Mutations in a 70-residue minibinder against a Bacillales receiver domain

Target sequence: MIHVYLDDYRACPKGFVLASNAEECKQLLDLETVGILSLDYDLGWAQPTGYEVVRHIVESGRYPEHIYLHTSSAAGRMQMYHMLSTNAPTNIQLHNGPMPDALLKEIADE

Starting binder sequence: SEIAERYARLLEPSPEGREILAAVVEFARSDDPERRRSLRERAERLASGIQARVAVRMLFALVERLRAQQ

Modelled complex:
């Protein structure tokens, strides 16, 4: 099991595997069991957004155990959250915001 | 590709990582199913820690995808 951080510019938290774009993130989700996934929306000029990853999760039915949304884009976060919340199984822990610092510290210390 | 380069840089510093990279290169050039399986199994055995195991899976998957597009 791995934890994945999707971001094109922020430093990847300790204990996480970085995905720097949507295609890489989709590939990790296909190949690995993912516990925590934290998504940004904006992934660089002319690049697919984090919404493409959300679509992939819904279409494949392969959900991380916990999903966080660390984007500063309010519209992007709402778009991703709406799609996930309307489709995710009840056992998936969906969070409409970034990982709390306590969680980041816990994962970094593992 | 940029993804492959990042994973290669993660592996390159260690002797085990360099052996993994050599296995990926040979895998990319081989058409023998048994040789391809053996190379993947060797790379998986050499991978130590979560970052290396992820790198092996990603690199072999990328090579498979690129070959299928030809």
């Amino acid at each position: 099991m791995i934890h994945v951080y999707l971001d094109d510019y922020r430093a990847c938290p300790k204990g996480f595997v970085l995905a720097s774009n949507a295609e890489e993130c989709k590939q990790l989700l296909d190949l690995e069991t993912v516990g925590i996934l934290s998504l940004d929306y904006d992934l660089g000029w002319a690049q697919p957004t984090g919404y493409e990853v959300v679509r992939h999760i819904v279409e494949s039915g392969r959900y991380p155990e916990h999903i966080y949304l660390h984007t500063s884009s309010a519209a992007g976060r709402m778009q991703m959250y709406h799609m996930l919340s309307t489709n995710a199984p009840t056992n998936i822990q969906l969070h409409n915001g970034p990982m709390p610092d306590a969680l980041l510290k816990e994962i970094a210390d593992e | 590709s940029e993804i492959a380069e990042r994973y290669a840089r993660l592996l390159e510093p260690s002797p085990e990582g360099r052996e993994i990279l050599a296995a990926v290169v040979e895998f990319a050039r081989s058409d023998d199913p048994e040789r391809r399986r053996s190379l993947r199994e060797r790379a998986e055995r050499l991978a130590s820690g979560i970052q290396a195991r992820v790198a092996v899976r990603m690199l072999f998957a990328l090579v498979e995808r690129l070959r299928a597009q030809q």

The target is a cyclic-phosphate processing Receiver domain-containing protein from Bacillales, or possibly one domain of it. The site includes a helix bearing Glu23, Glu24, Gln27, Leu28 and Leu31, the strand residues Val17 and Leu18, and loop residues such as Ile2, Ser20 and Glu32. It thus combines a hydrophobic patch with several acidic side chains. All structures and binding outcomes described here are computed predictions, and none has been measured.

The starting binder meets this surface with two helices. On its helix 1, Ile3, Arg6 and Tyr7 converge on target Glu24. Its helix 4 runs across the hydrophobic patch, with Arg57 and Arg65 forming salt bridges to target Glu32 and Glu23. Each step mutates the reference, meaning the best design so far, and is compared with it. The starting binder is the first reference.

Step 1 combines I3V on helix 1 with A61L on helix 4, and the variant is far less likely to bind, by the model. In the reference, binder Ile3 rests against target Glu24 and binder Ala61 against target Leu31. The variant cannot be placed on the target with confidence, so the effect of shrinking one side chain cannot be separated from that of enlarging the other.

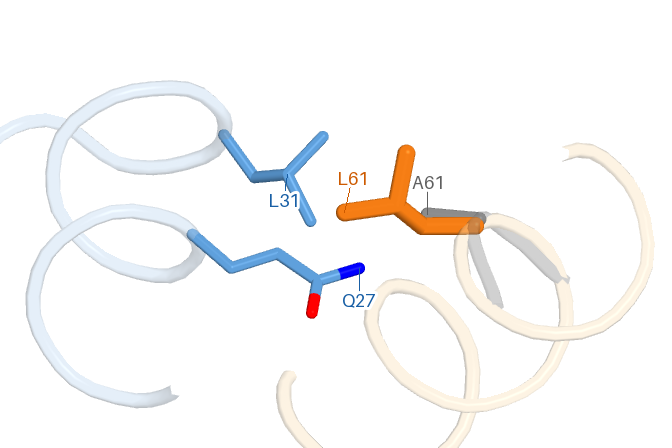
A61L is overlaid on the reference pose near target Gln27 and Leu31, with the old side chain in gray, the new one in orange and target residues in blue. The close-ups each come from a single predicted structure, whose polar contacts are dashed; some don't hold up in repeat predictions, and the text doesn't count them.

Step 2 pairs A23L with A61L and is predicted to destabilize the complex. Binder position 23, on helix 2, has no consistent target contact as either residue, and Leu61 lies against target Leu31 as the alanine does. These contacts do not explain the loss, and neither mutation is kept.

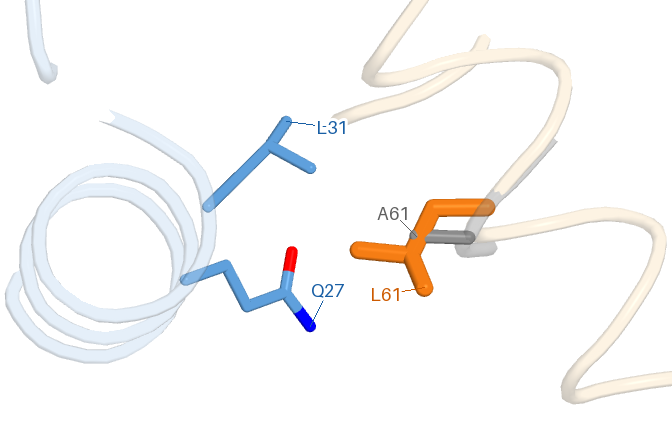
A61L is shown beside target Gln27 and Leu31.

In step 3, R57Y and M58T on helix 4 make binding much less likely, by the model. Binder Arg57 ordinarily forms a salt bridge with target Glu32 and a hydrogen bond to the backbone of target Leu31, while binder Met58 covers target Gln27 and Leu28. No reliable pose emerges for the variant. Tyrosine lacks the positive charge and threonine lacks the reach of methionine, so either could be responsible.

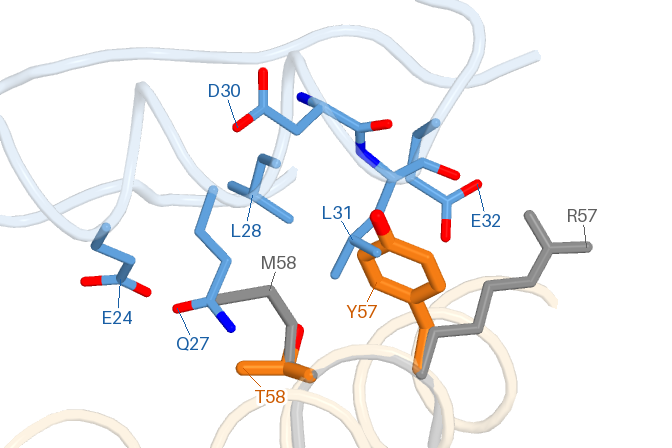
R57Y and M58T are overlaid on the reference pose among target Glu24, Gln27, Leu28, Leu31 and Glu32.

Step 4 introduces Y7F and M58H, which are predicted to destabilize the complex severely. Phenylalanine lacks the hydroxyl that lets binder Tyr7 hydrogen bond to target Glu24, and histidine puts a polar ring where flexible Met58 meets target Gln27 and Leu28. Both are plausible costs, although the variant's placement is too uncertain to examine them.

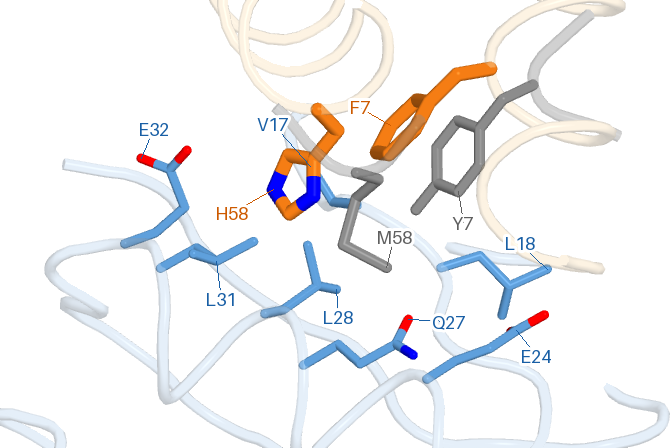
M58H and Y7F appear with nearby target residues, including Glu24, Gln27 and Leu28.

With I50L and L62D on helix 4, the step 5 variant is less likely to bind, by the model. Binder residue 50 moves from target Ile2 to Val17, and Asp62 only grazes target Gln27, against which Leu62 had rested. The pose shifts, bringing binder Arg6 into a hydrogen bond with target Gln27 and binder Gln51 against target Val17. However, binder Ile3 and Tyr7 lose their contacts with target Glu24, and Arg57 loses its packing against target Glu32, which may outweigh those gains.

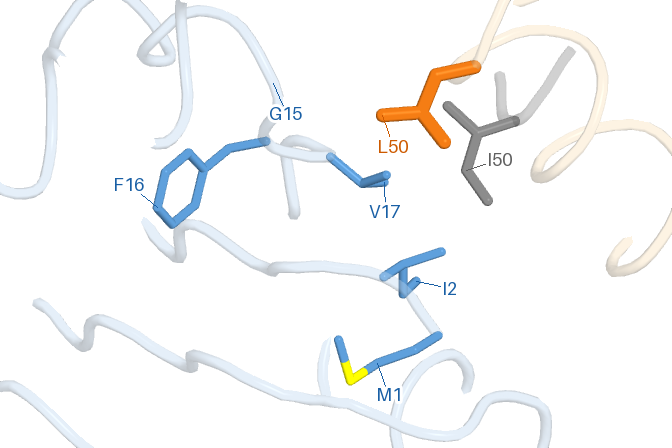
I50L is shown near target Met1, Ile2, Phe16 and Val17.

Step 6, I3R with Q51V, is predicted to destabilize the complex. The binder adopts a different pose, in which residue 3 leaves target Glu24 for a salt bridge with target Glu32. On helix 4, residue 51 exchanges a hydrogen bond to the backbone of target Phe16 for contact with target Leu31. The new charge pair apparently does not compensate for the arrangement it replaces, and the starting binder remains the reference.

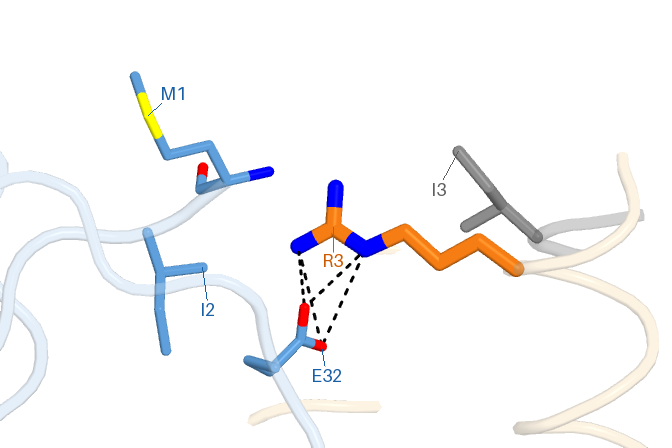
I3R is shown near target Met1, Ile2 and Glu32, with the earlier binder overlaid on the variant's pose.

Step 7 combines I3V with R53E, giving a design that is more likely to bind, by the model. Binder Val3 keeps the contact with target Glu24 and adds one with target Gln27. Binder Arg6 gains packing against target Glu24 and Met58 against target Leu31, while Arg57 loses its packing against target Glu32. Position 53 on helix 4 has no persistent target contact before or after, so any effect of its charge reversal is probably indirect. Neither mutation can be credited alone, and both enter the new reference.

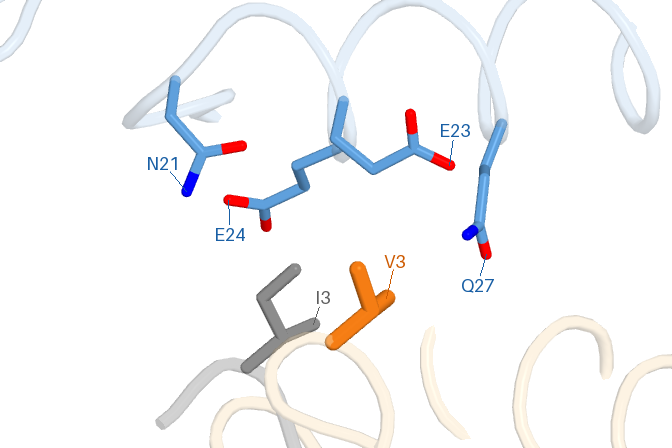
I3V appears with target Asn21, Glu23, Glu24 and Gln27.

In step 8, A61L and L66A on helix 4 are predicted to destabilize the complex strongly. In the reference, binder Ala61 only brushes target Leu31, and Leu66 has no lasting contact with the target. The variant has no dependable pose, and these sparse contacts do not reveal why.

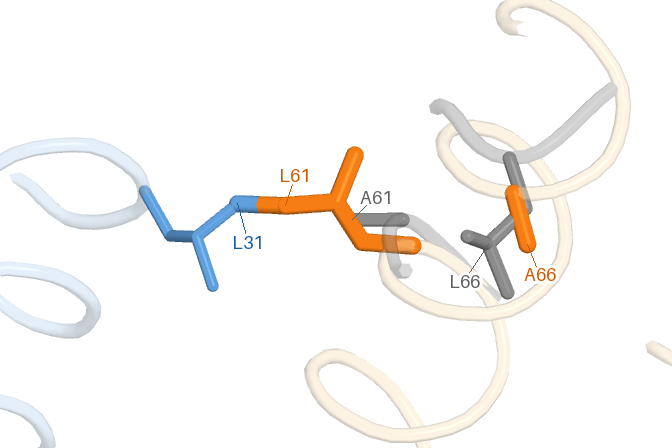
A61L and L66A are shown with target Leu31.

Step 9 joins V25A to A61L, and by the model binding becomes far less likely. Binder Val25, on helix 2, makes no regular target contact, and Ala61 scarcely reaches target Leu31. The variant cannot be positioned reliably. Shortening Val25 might loosen the binder's own packing, but that possibility cannot be distinguished from an effect of Leu61.

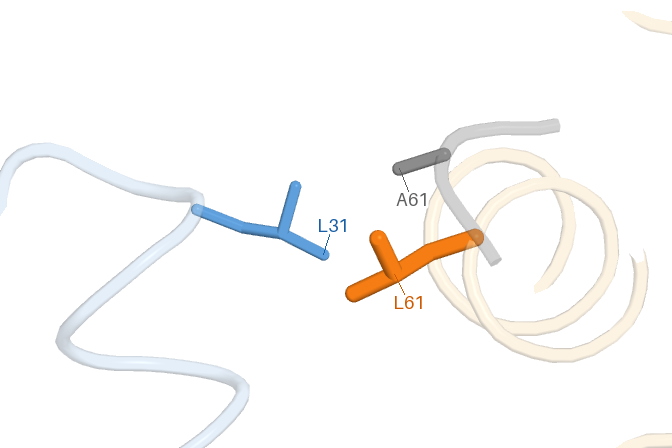
A61L is drawn next to target Leu31.

For step 10, R6L with R65N, the prediction is a large destabilization of the complex. Binder Arg6 in the reference lies against target Glu24, forms a salt bridge with it and hydrogen bonds to the backbone of target Leu18, whereas binder Arg65 just skims target Gln27. No convincing bound arrangement remains. A leucine side chain can make neither polar interaction, so R6L is the likelier cause, although both mutations remove positive charge near an acidic site.

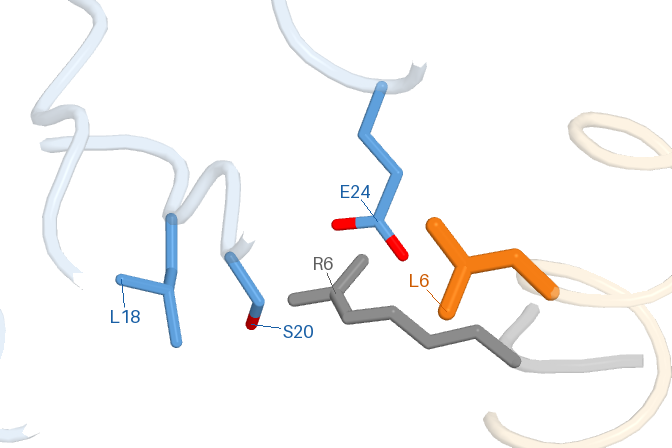
R6L is shown with target Leu18, Ser20 and Glu24.

Step 11 introduces Y7R and L62K and leaves the design much less likely to bind, by the model. The mutations replace binder Tyr7, a hydrogen-bond partner of target Glu24, and Leu62, which lightly touches target Gln27. The resulting pose is uncertain. Arginine could in principle pair with glutamate, so the result suggests that adding positive charge is not sufficient at this site.

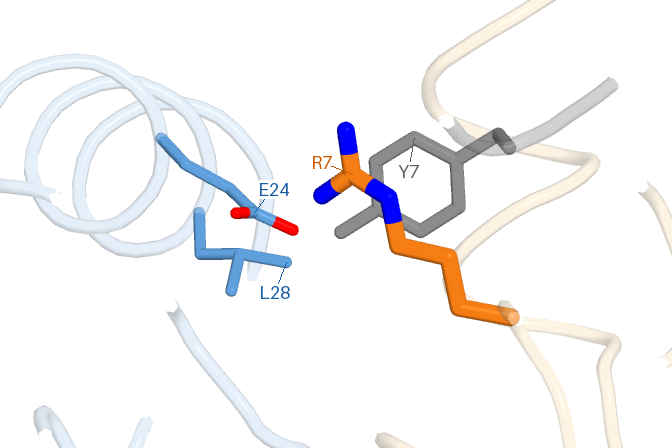
Y7R is overlaid on the reference pose beside target Glu24 and Leu28.

Step 12 brings together L10Q, A23L and A61L, which are predicted to stabilize the complex. Binder Leu61 rests against both target Gln27 and Leu31, plausibly filling space that alanine leaves open. Binder positions 10 and 23, on helices 1 and 2, still make no consistent target contact. Elsewhere, binder Arg65 regains its salt bridge with target Glu23, and Val54 moves from target Val17 to Glu32. Binder Arg6 loses its packing against target Glu24, and Gln51 its hydrogen bond to target Phe16.

All three mutations pass into the reference. A23L and A61L are unfavorable together in step 2, so their value seems to depend on L10Q, on the mutations inherited from step 7, or on both.

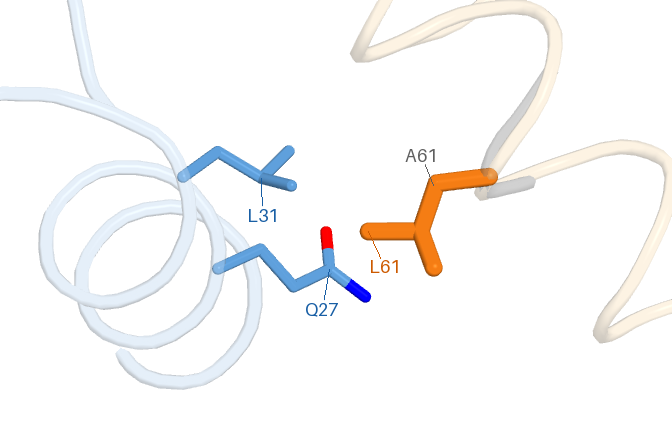
A61L is shown with target Gln27 and Leu31, with the earlier binder overlaid on the variant's pose.

In step 13, R6V and L62F sharply reduce the likelihood of binding, by the model. Binder Arg6 in the reference contacts target Leu18 and pairs with target Glu24, while Leu62 has only a glancing contact with target Gln27. The variant yields no trustworthy pose. Short, uncharged valine cannot preserve the salt bridge, though the bulk of Phe62 may also matter.

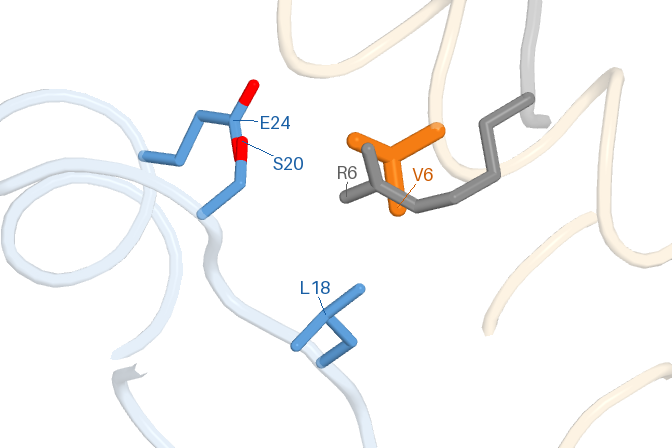
R6V appears beside target Leu18, Ser20 and Glu24.

Step 14, R6Q with R57M, is predicted to destabilize the complex greatly. The two binder arginines form salt bridges with target Glu24 and Glu32, respectively, and the variant lacking them has no well-defined placement. Both replacements are fairly long and flexible but neutral, which suggests that charge matters at one or both positions.

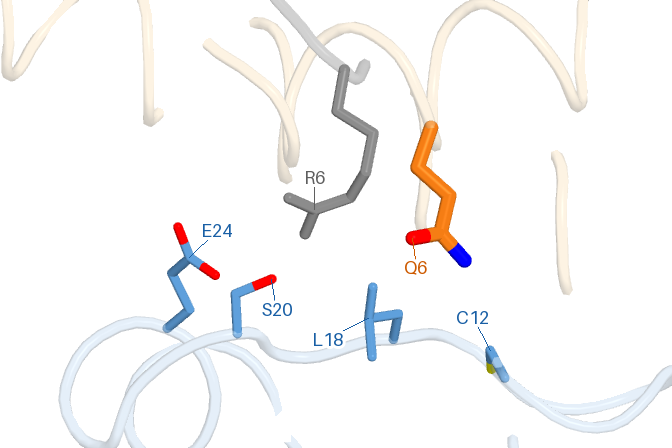
R6Q is shown with target Cys12, Leu18, Ser20 and Glu24.

The step 15 variant carries Y7L and E44Q and is far less likely to bind, by the model. Binder Tyr7 hydrogen bonds to target Glu24 in the reference, whereas Glu44 on helix 3 has no sustained target contact. The variant's pose is unresolved. Loss of the tyrosine is the more direct explanation and agrees with steps 4 and 11, although none of these steps changes it alone.

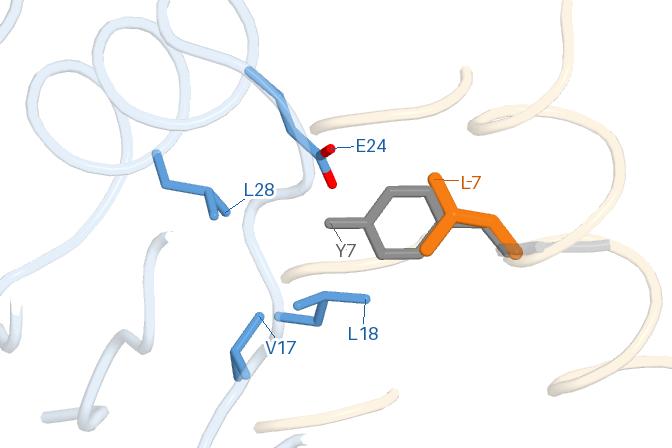
Y7L is overlaid on the reference pose near target Val17, Leu18, Glu24 and Leu28.

Step 16 applies V3L and L61A, with a large predicted destabilization of the complex. Binder Leu3 touches target Gln27 as well as Glu24, while Ala61 keeps target Leu31 but loses Gln27. Binder Gln51 recovers its hydrogen bond to target Phe16, Val54 returns from target Glu32 to Val17, and Arg57 again lies against target Glu32. These exchanges hardly explain so large a loss. The outcome supports keeping Val3 and Leu61 in this background, without showing which matters more.

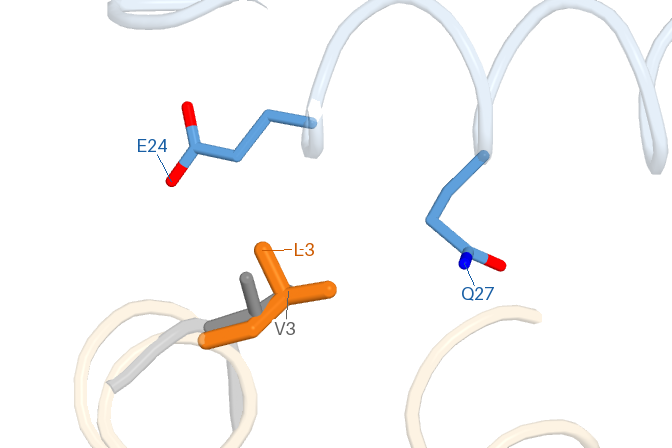
V3L is shown with target Glu24 and Gln27, with the earlier binder overlaid on the variant's pose.

In step 17, R57H and L61V make the design much less likely to bind, by the model. Histidine is shorter than arginine and mostly neutral, so it is probably a poor partner for target Glu32. Valine may likewise be too short to span target Gln27 and Leu31 as binder Leu61 does. There is no reliable pose in which to check either idea, and the step 12 design remains the reference.

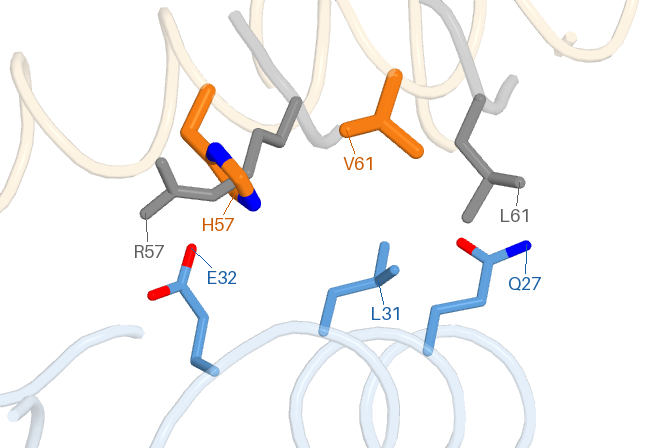
R57H and L61V appear with target Gln27, Leu31 and Glu32.

Step 18 pairs L62H with L66A and is predicted to stabilize the complex. Where binder Leu62 only grazes target Gln27, His62 forms a hydrogen bond with it, a suitable pairing of a polar ring with an amide. Binder position 66 has no regular target contact in either form. The new bond is a plausible source of the gain, but a contribution from L66A cannot be excluded, and both mutations are kept.

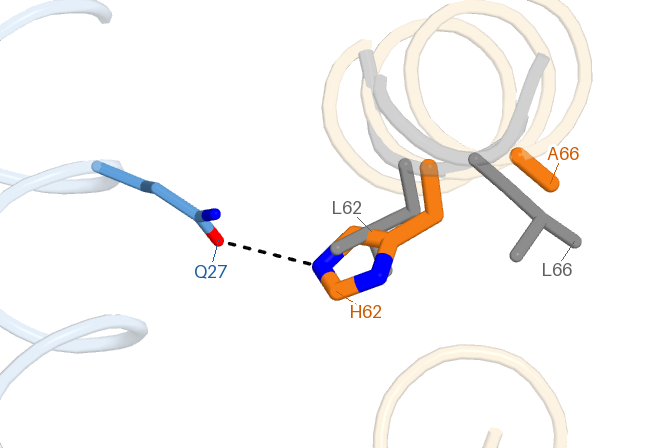
L62H and L66A are shown with target Gln27.

The step 18 design is the best overall and is far more likely to bind than the starting binder, by the model. It carries I3V, L10Q, A23L, R53E, A61L, L62H and L66A, and its interface is predicted with confidence.

Final binder sequence: SEVAERYARQLEPSPEGREILALVVEFARSDDPERRRSLRERAERLASGIQAEVAVRMLFLHVERARAQQ

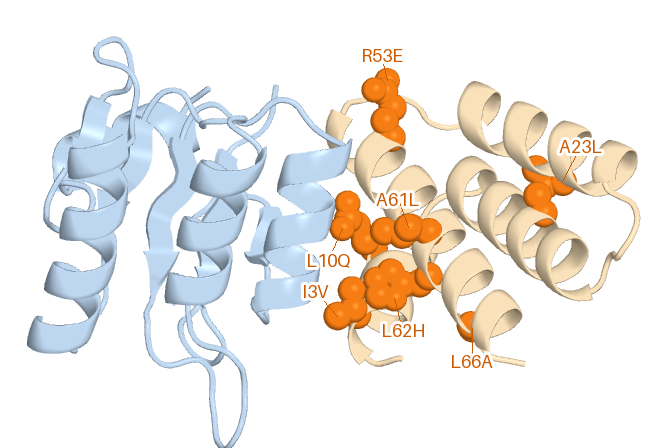
The whole final complex is shown with the target in pale blue, the binder in pale orange and the side chains that differ from the start as orange spheres.

The predictions favor a binder that surrounds target Glu24 from helix 1. This calls for a compact hydrophobic residue such as valine at position 3, a hydrogen-bonding tyrosine at position 7, and an arginine at position 6, which in the final design also hydrogen bonds to target Ser20 and the backbone of target Leu18. On helix 4, they favor nonpolar side chains over the hydrophobic patch, with binder Ile50 and Val54 on target Ile2, Met58 on target Gln27 and Leu28, and Leu61 on target Gln27 and Leu31. Polar partners complete this face, with binder Arg57 pairing with target Glu32, Arg65 with target Glu23, and His62 with target Gln27.

The predictions disfavor every tested variant that replaces binder Arg6, Tyr7, Arg57 or Met58, as well as those with aspartate, lysine or phenylalanine at position 62 or arginine or leucine at position 3. Leu61 is favored only in some backgrounds. Because every step changes at least two residues, these preferences are inferred from combinations and may depend on positions that make no consistent contact with the target.